Biochemist: The target is a DUF234 domain-containing protein from Gammaproteobacteria, possibly just one domain of it: MEGHSLEALVGQLYEERSRLSVGDFPLSERILGYWDRANVEIDLVAINEDEQRIRFGSCKRNPEKLPGSVTALREGAERFLSLHTRFVTWQQEHVAIAPSIPKHVREALRDKGVIAQSLTDLVEGL

The starting design is a 64-residue minibinder: MLEELIRLFEEKGGSSAKRRLLKAIVAFFEHRDDPEKAKRIFEAFVKDYPPEVVELFEKFAREN

Backbone model:
């Protein structure tokens, strides 16, 4: 996975959504992604201190790859939590993000307990 | 380069300019496989901006 333009765009969209009180994840800090590449491969780590919520996200340009990415996303989140133990008791959320997400992919993600967000979803209300 | 482009827009036109840029980038991503529509999105967006802004957006478009 080379080039980080999609991940950077998603991070900026999350920041704007939080600043304008749009959407479902107010941020308490700047959004984190791709930190600790040697141990954790997570495209998005969003933090809300007041609600004690942490959201881990995977971004794919091809939405058909999102359902297959769920196992790696959950494993990466577990490794992150083992290194950052203050979040272990928090509400943990997982999101899968692509420019567009067809209905069959959204259904597959819902069945896996993963939030689906397209770029269209993320710009809504801005 | 995306972060630099976003910073420039916010610096010059505030939150409104940043949001307009983000929406244009999303539209570009949504229509990347339709060259005529991607071209129209690019042309509509850049026509109101000075050359240095256009150059940054062109660089972003080439890299993505």
């Amino acid at each position: 996975m080379e080039g980080h333009s999609l991940e950077a765009l998603v991070g900026q969209l999350y920041e704007e959504r939080s600043r304008l009180s749009v959407g479902d994840f107010p941020l308490s800090e700047r959004i984190l992604g791709y930190w600790d590449r040697a141990n954790v491969e997570i495209d998005l780590v969003a933090i809300n201190e007041d609600e004690q919520r942490i959201r881990f996200g995977s971004c794919k340009r091809n939405p058909e790859k999102l359902p297959g990415s769920v196992t790696a996303l959950r494993e990466g989140a577990e490794r992150f939590l083992s290194l950052h133990t203050r979040f272990v008791t928090w509400q943990q959320e997982h999101v899968a993000i692509a420019p567009s997400i067809p209905k069959h992919v959204r259904e597959a993600l819902r069945d896996k307990g993963v939030i689906a967000q397209s770029l269209t979803d993320l710009v809504e209300g801005l | 380069m995306l972060e630099e482009l976003i910073r420039l827009f916010e610096e010059k036109g505030g939150s409104s300019a940043k949001r307009r840029l983000l929406k244009a980038i999303v539209a570009f991503f949504e229509h990347r496989d339709d060259p005529e529509k991607a071209k129209r999105i690019f042309e509509a967006f850049v026509k109101d901006y000075p050359p240095e802004v256009v150059e940054l957006f062109e660089k972003f478009a080439r890299e993505n």

Where do they meet?

Structural biologist: Mainly along a target helix running through S5, L9, Q12, E16 and R19, with L119, T120, V123 and L126 alongside and loop residues R61 and P99 nearby. The binder engages it chiefly through helices 1 and 2. Every structure and effect here comes from prediction, with no binding measurements behind it. Each variant is compared with the reference, the best design so far.

Biochemist: What do the binder replacements E30->I and E63->A do?

Structural biologist: They are predicted to strengthen binding, and this variant becomes the reference. In helix 2, I30 trades a hydrogen bond to target T120 for light contact with T120 and P99. Binder V26 and F29 gain target L13 and L6, respectively. Position 63 makes no consistent contact either way. Nonpolar packing may explain the gain, though neither replacement is isolated.

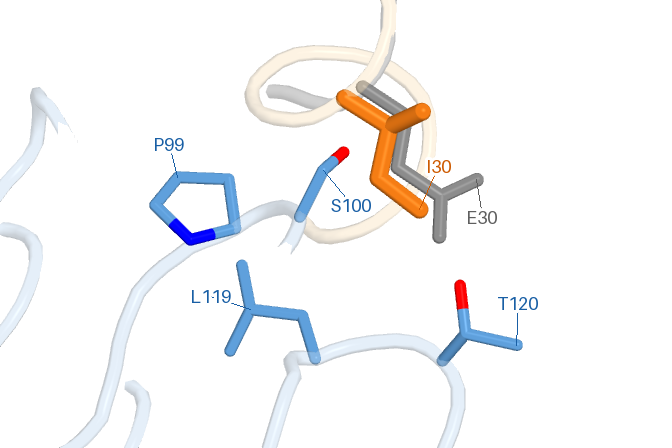
E30->I near target P99, L119 and T120, with the old side chain gray, the new one orange and target residues blue. These views use one predicted model apiece and draw its polar contacts as dashes; the description keeps to bonds found in a majority of the models.

Biochemist: How about R19->K with F29->Y, both in helix 2?

Structural biologist: The modelled interface deteriorates. Binder K19 keeps target L20 but lets go of L126. Y29 hydrogen-bonds to the backbone of target L6 while losing P99, and binder L22 loses target Q12. The new bond apparently cannot offset the lost packing.

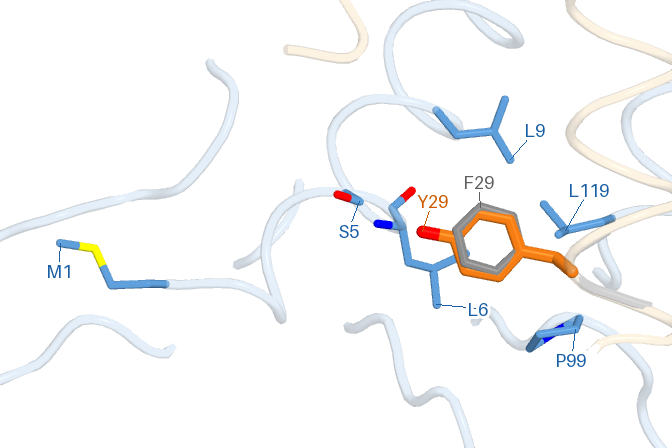
F29->Y among target L6, L9, P99 and L119.

Biochemist: And K23->R with I30->E?

Structural biologist: That pair is predicted to diminish binding. R23 retains the hydrogen bond to the backbone of target L126, but its packing shifts to V123. E30 recovers the bond to target T120, while binder V26 loses target L9. This fits a preference for nonpolar residues at 30, although R23 could also be responsible.

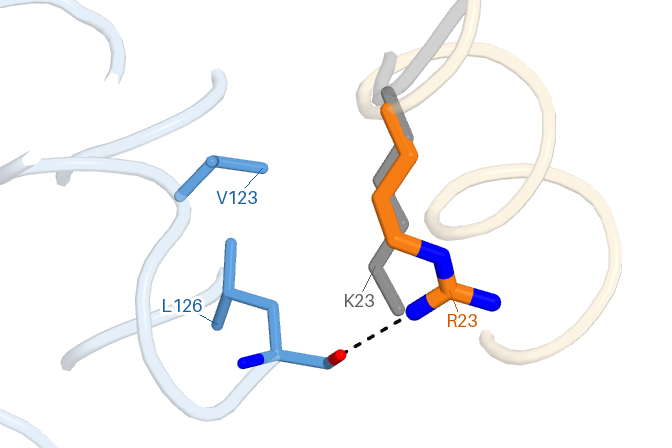
K23->R beside target V123 and L126.

Biochemist: What happens with E10->L and K18->S?

Structural biologist: Binding is predicted to weaken sharply. Binder K18, in helix 2, forms a salt bridge with target E16 and a hydrogen bond with Q12; serine manages only a hydrogen bond to E16. In helix 1, L10 removes a like-charge encounter with target E16 but sacrifices a salt bridge to target R19. Losing charge pairing probably matters.

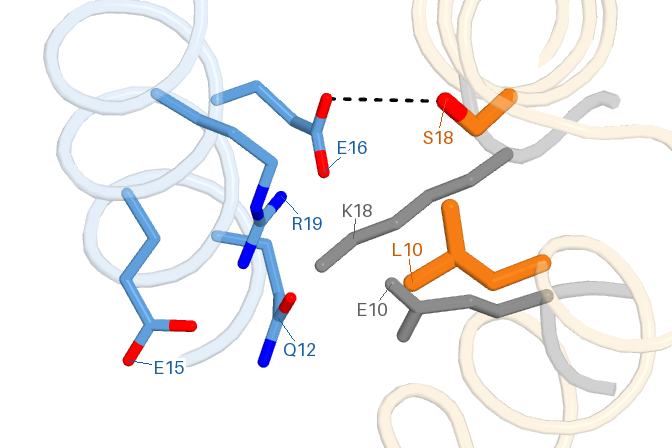
K18->S and E10->L facing target Q12, E16 and R19.

Biochemist: What about L2->W with F29->T?

Structural biologist: They are predicted to be neutral, so the reference stays. L2, in helix 1, lies against target S5, A8 and L9, whereas tryptophan just grazes S5. T29 holds target P99 and L119 but gives up S5, L6 and L9. The contacts don't explain why these losses are tolerated.

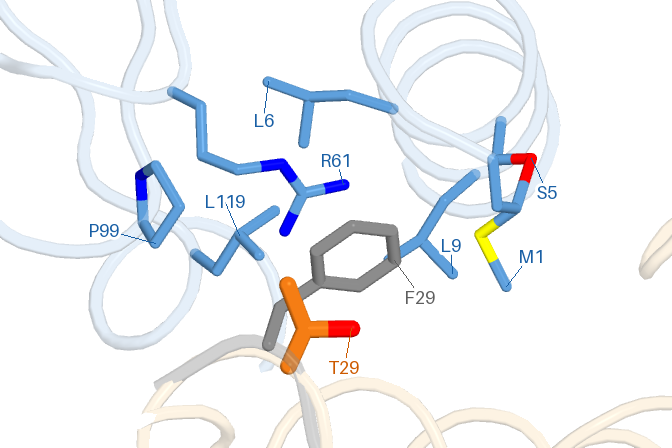
F29->T near target L9, P99 and L119.

Biochemist: And I6->V with F29->E?

Structural biologist: Predicted binding is essentially unchanged. V6, in helix 1, still rests against target Q12. E29 loses most of the ring's packing but keeps target L119 and forms a salt bridge with R61, which may compensate. Binder K18 also loses its hydrogen bond to target Q12.

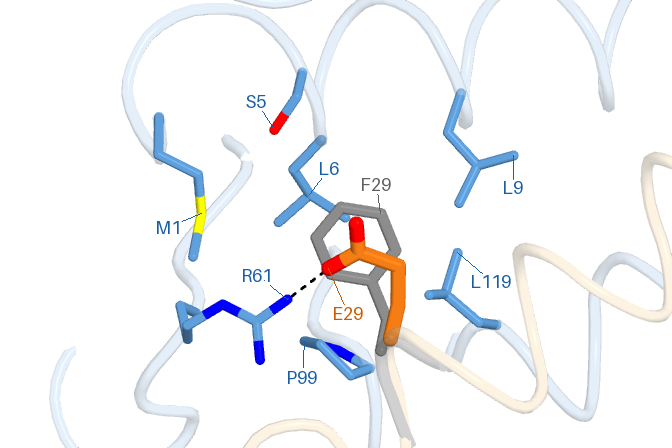
F29->E near target R61 and L119.

Biochemist: How do E3->L and I6->N fare in helix 1?

Structural biologist: They are computed to be highly unfavorable. L3 loses the glutamate's faint contact with target A8. N6 stays against target Q12 and adds a hydrogen bond, while binder F29 loses target P99. These small changes hardly account for the drop; perhaps asparagine, a poor helix former, unsettles the helix.

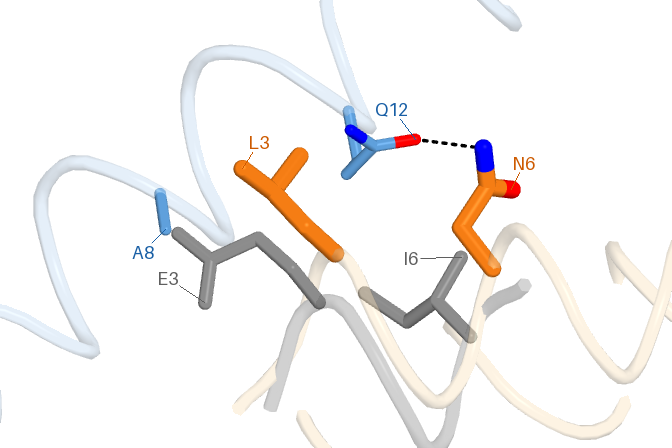
I6->N and E3->L opposite target A8 and Q12.

Biochemist: What about R32->L and F60->N?

Structural biologist: The pair is predicted to be deleterious. Leucine in the binder's loop removes a positive charge near target R61 but scarcely reaches that residue. In helix 4, light contact between F60 and target S5 gives way to a backbone hydrogen bond with target M1. The contacts offer no clear cause, though losing phenylalanine might loosen the binder's fold.

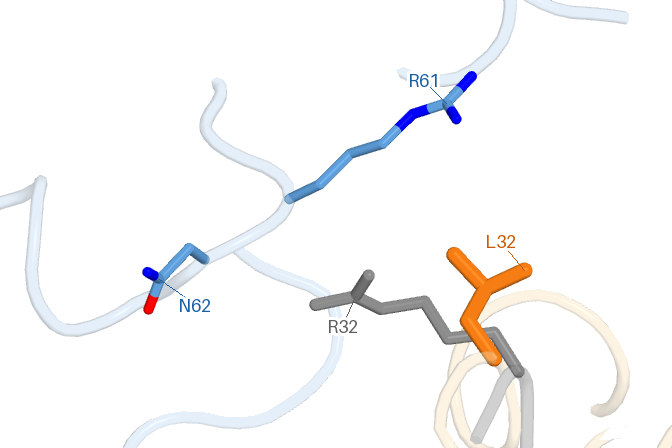
R32->L beside target R61 and N62.

Biochemist: And L2->R with F29->M?

Structural biologist: Here the modelled interface deteriorates. R2 makes no lasting target contact, and M29 keeps only L6 and L119. Comparable packing losses are tolerated with W2 and T29, so arginine's charge may contribute.

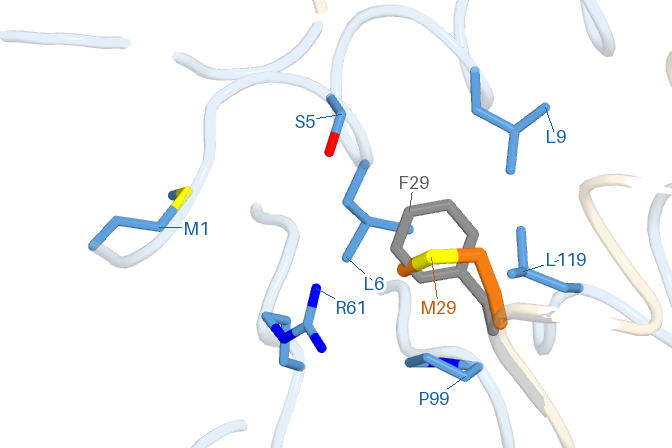
F29->M among target L6, L9 and L119.

Biochemist: What does F29->Y do alongside R32->M?

Structural biologist: The combination is computed to be neutral, and neither is kept. Y29 hydrogen-bonds to the backbone of target L6, retains L9, P99 and L119, and reaches R61 instead of S5. M32 replaces the like-charge encounter with packing against R61. Binder L2 loses target A8, so gains and losses may cancel.

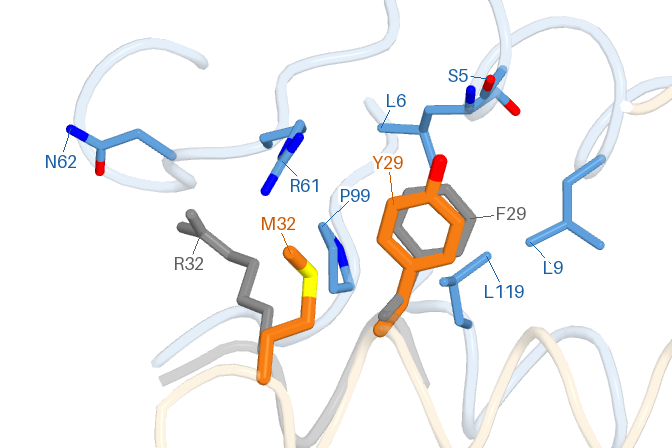
F29->Y and R32->M around target L6, R61 and P99.

Biochemist: And L2->R with F29->Y?

Structural biologist: Binding is predicted to diminish greatly. R2 touches target M1 and S5, abandoning A8 and L9. Y29 keeps most of phenylalanine's neighbors but lacks the backbone hydrogen bond. Alongside R2, then, tyrosine fares worse than methionine despite touching more of the target.

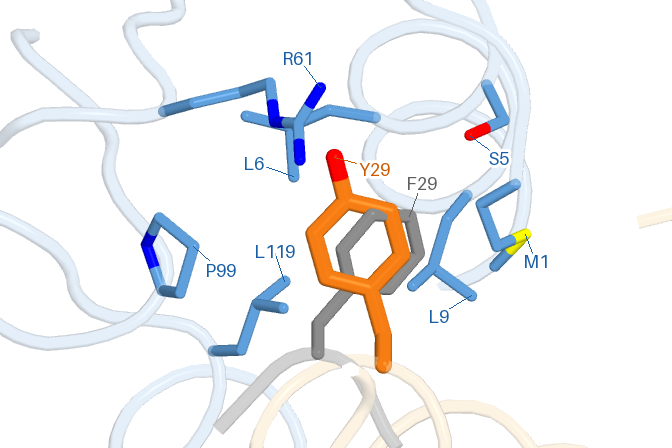
F29->Y near target M1, L6, L9 and P99.

Biochemist: What comes of V26->A and F29->L in helix 2?

Structural biologist: They are predicted to boost binding, giving a new reference. A26 relinquishes target L9, L13 and V123, and both new residues have L119 as their only firm contact. Meanwhile, binder L22 gains target L9. Smaller side chains may let the helix settle better, but the contacts alone don't explain the gain.

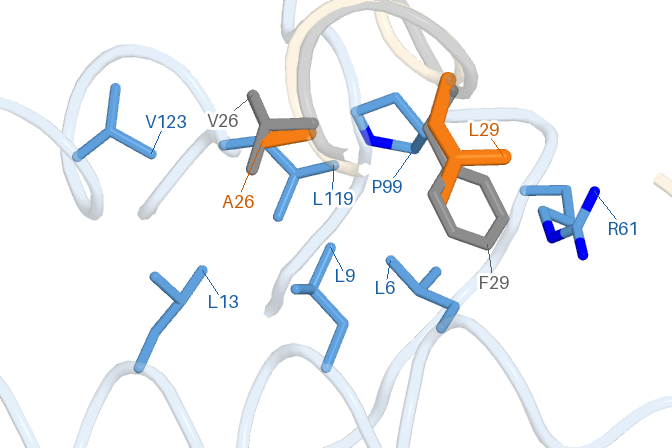
F29->L and V26->A facing target L9, L13, L119 and V123.

Biochemist: How about L2->V with I25->M?

Structural biologist: The modelled interface improves, and both are carried into the reference. V2 keeps target S5 and A8 but releases L9, which M25 touches just as isoleucine does. Binder E3 gains target A8, E10 pairs with target R19, and K18 settles against target Q12, although binder N64 loses a hydrogen bond to target R61. A subtle repositioning may be responsible.

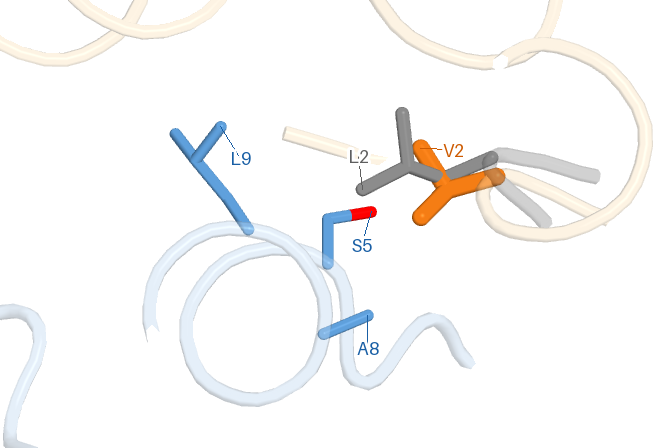
L2->V beside target S5, A8 and L9.

Biochemist: And E3->Q with K18->R?

Structural biologist: They are predicted to weaken binding substantially. Q3 only skims target A8 and Q12. R18 keeps the Q12 hydrogen bond and forms salt bridges with target E15 and E16, but loses lysine's packing against Q12 and E16. Binder R19 gains a salt bridge to target E16, while binder E10 loses target R19 and S15 loses target E16. Positive charge at 18 may not suffice, though Q3 could share the blame.

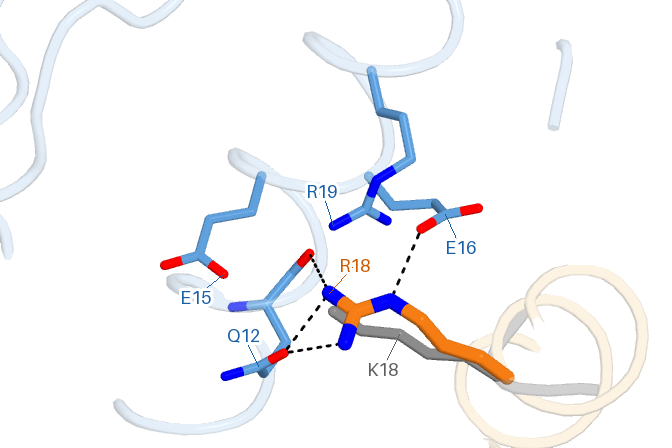
K18->R among target Q12, E15, E16 and R19.

Biochemist: What about M25->I with L29->F?

Structural biologist: Restoring those starting residues is computed to be unfavorable. Position 25 still meets target L9. In this reference, L29 touches target L6, P99 and L119, and phenylalanine adds S5, L9 and R61. However, binder K18 loses packing with target Q12, and I30 with target T120. The ring may gain its contacts at its neighbors' expense.

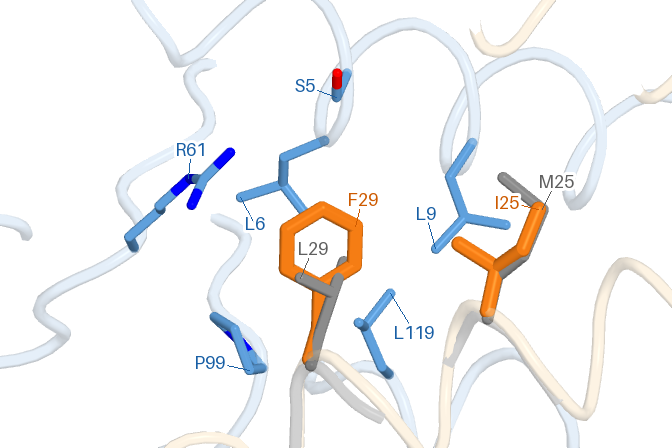
L29->F and M25->I around target L6, L9, P99 and L119.

Biochemist: And E3->D with I6->V?

Structural biologist: They are predicted to be neutral, leaving the reference in place. D3 exchanges packing against target A8 for a hydrogen bond to Q12, which V6 still touches. Binder K18 loses its own bond to Q12. A salt bridge forms between binder R19 and target E16 as the one between binder E10 and target R19 disappears, plausibly an even trade.

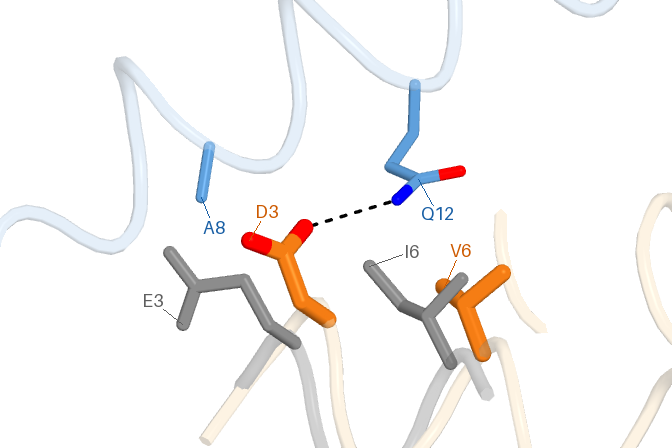
E3->D and I6->V next to target A8 and Q12.

Biochemist: Which design is best overall?

Structural biologist: The one carrying L2->V, I25->M, V26->A, F29->L, E30->I and E63->A. Its interface is modelled with confidence, and it is predicted to bind far more strongly than the start: MVEELIRLFEEKGGSSAKRRLLKAMAAFLIHRDDPEKAKRIFEAFVKDYPPEVVELFEKFARAN

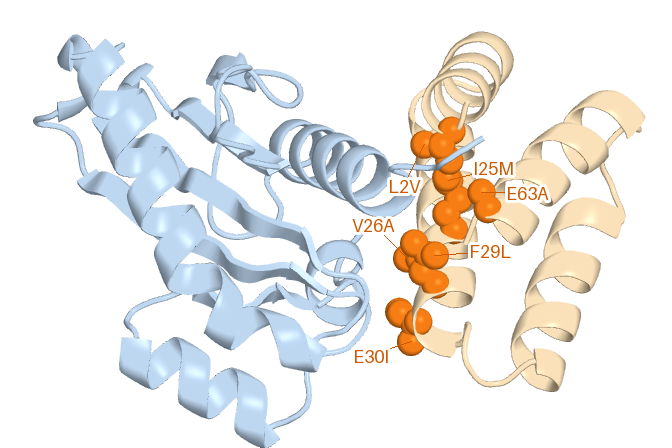
The final complex, with the target pale blue, the binder pale orange and side chains that differ from the start as orange spheres.

Biochemist: So what does this target want from a binder?

Structural biologist: The predictions favor a nonpolar face of modest bulk. Binder L22, M25, A26, L29 and I30 cover target L6, L9, L13, P99 and L119, while V2 meets target S5 and A8, and isoleucine or valine at 6 meets Q12. Position 29 tolerates several chemistries, but leucine beside A26 fares best.

Around that face, they favor binder K18 against target Q12 and E16, E10 opposite target R19, binder R19 and K23 by target L126, and an acidic residue at 3. Variants with arginine at 2, asparagine at 6 or 60, or serine or arginine at 18 all fare worse in the models, making these choices to avoid, though paired replacements leave individual blame uncertain. Extra hydrogen bonds or a wider aromatic footprint do not by themselves promise stronger predicted binding.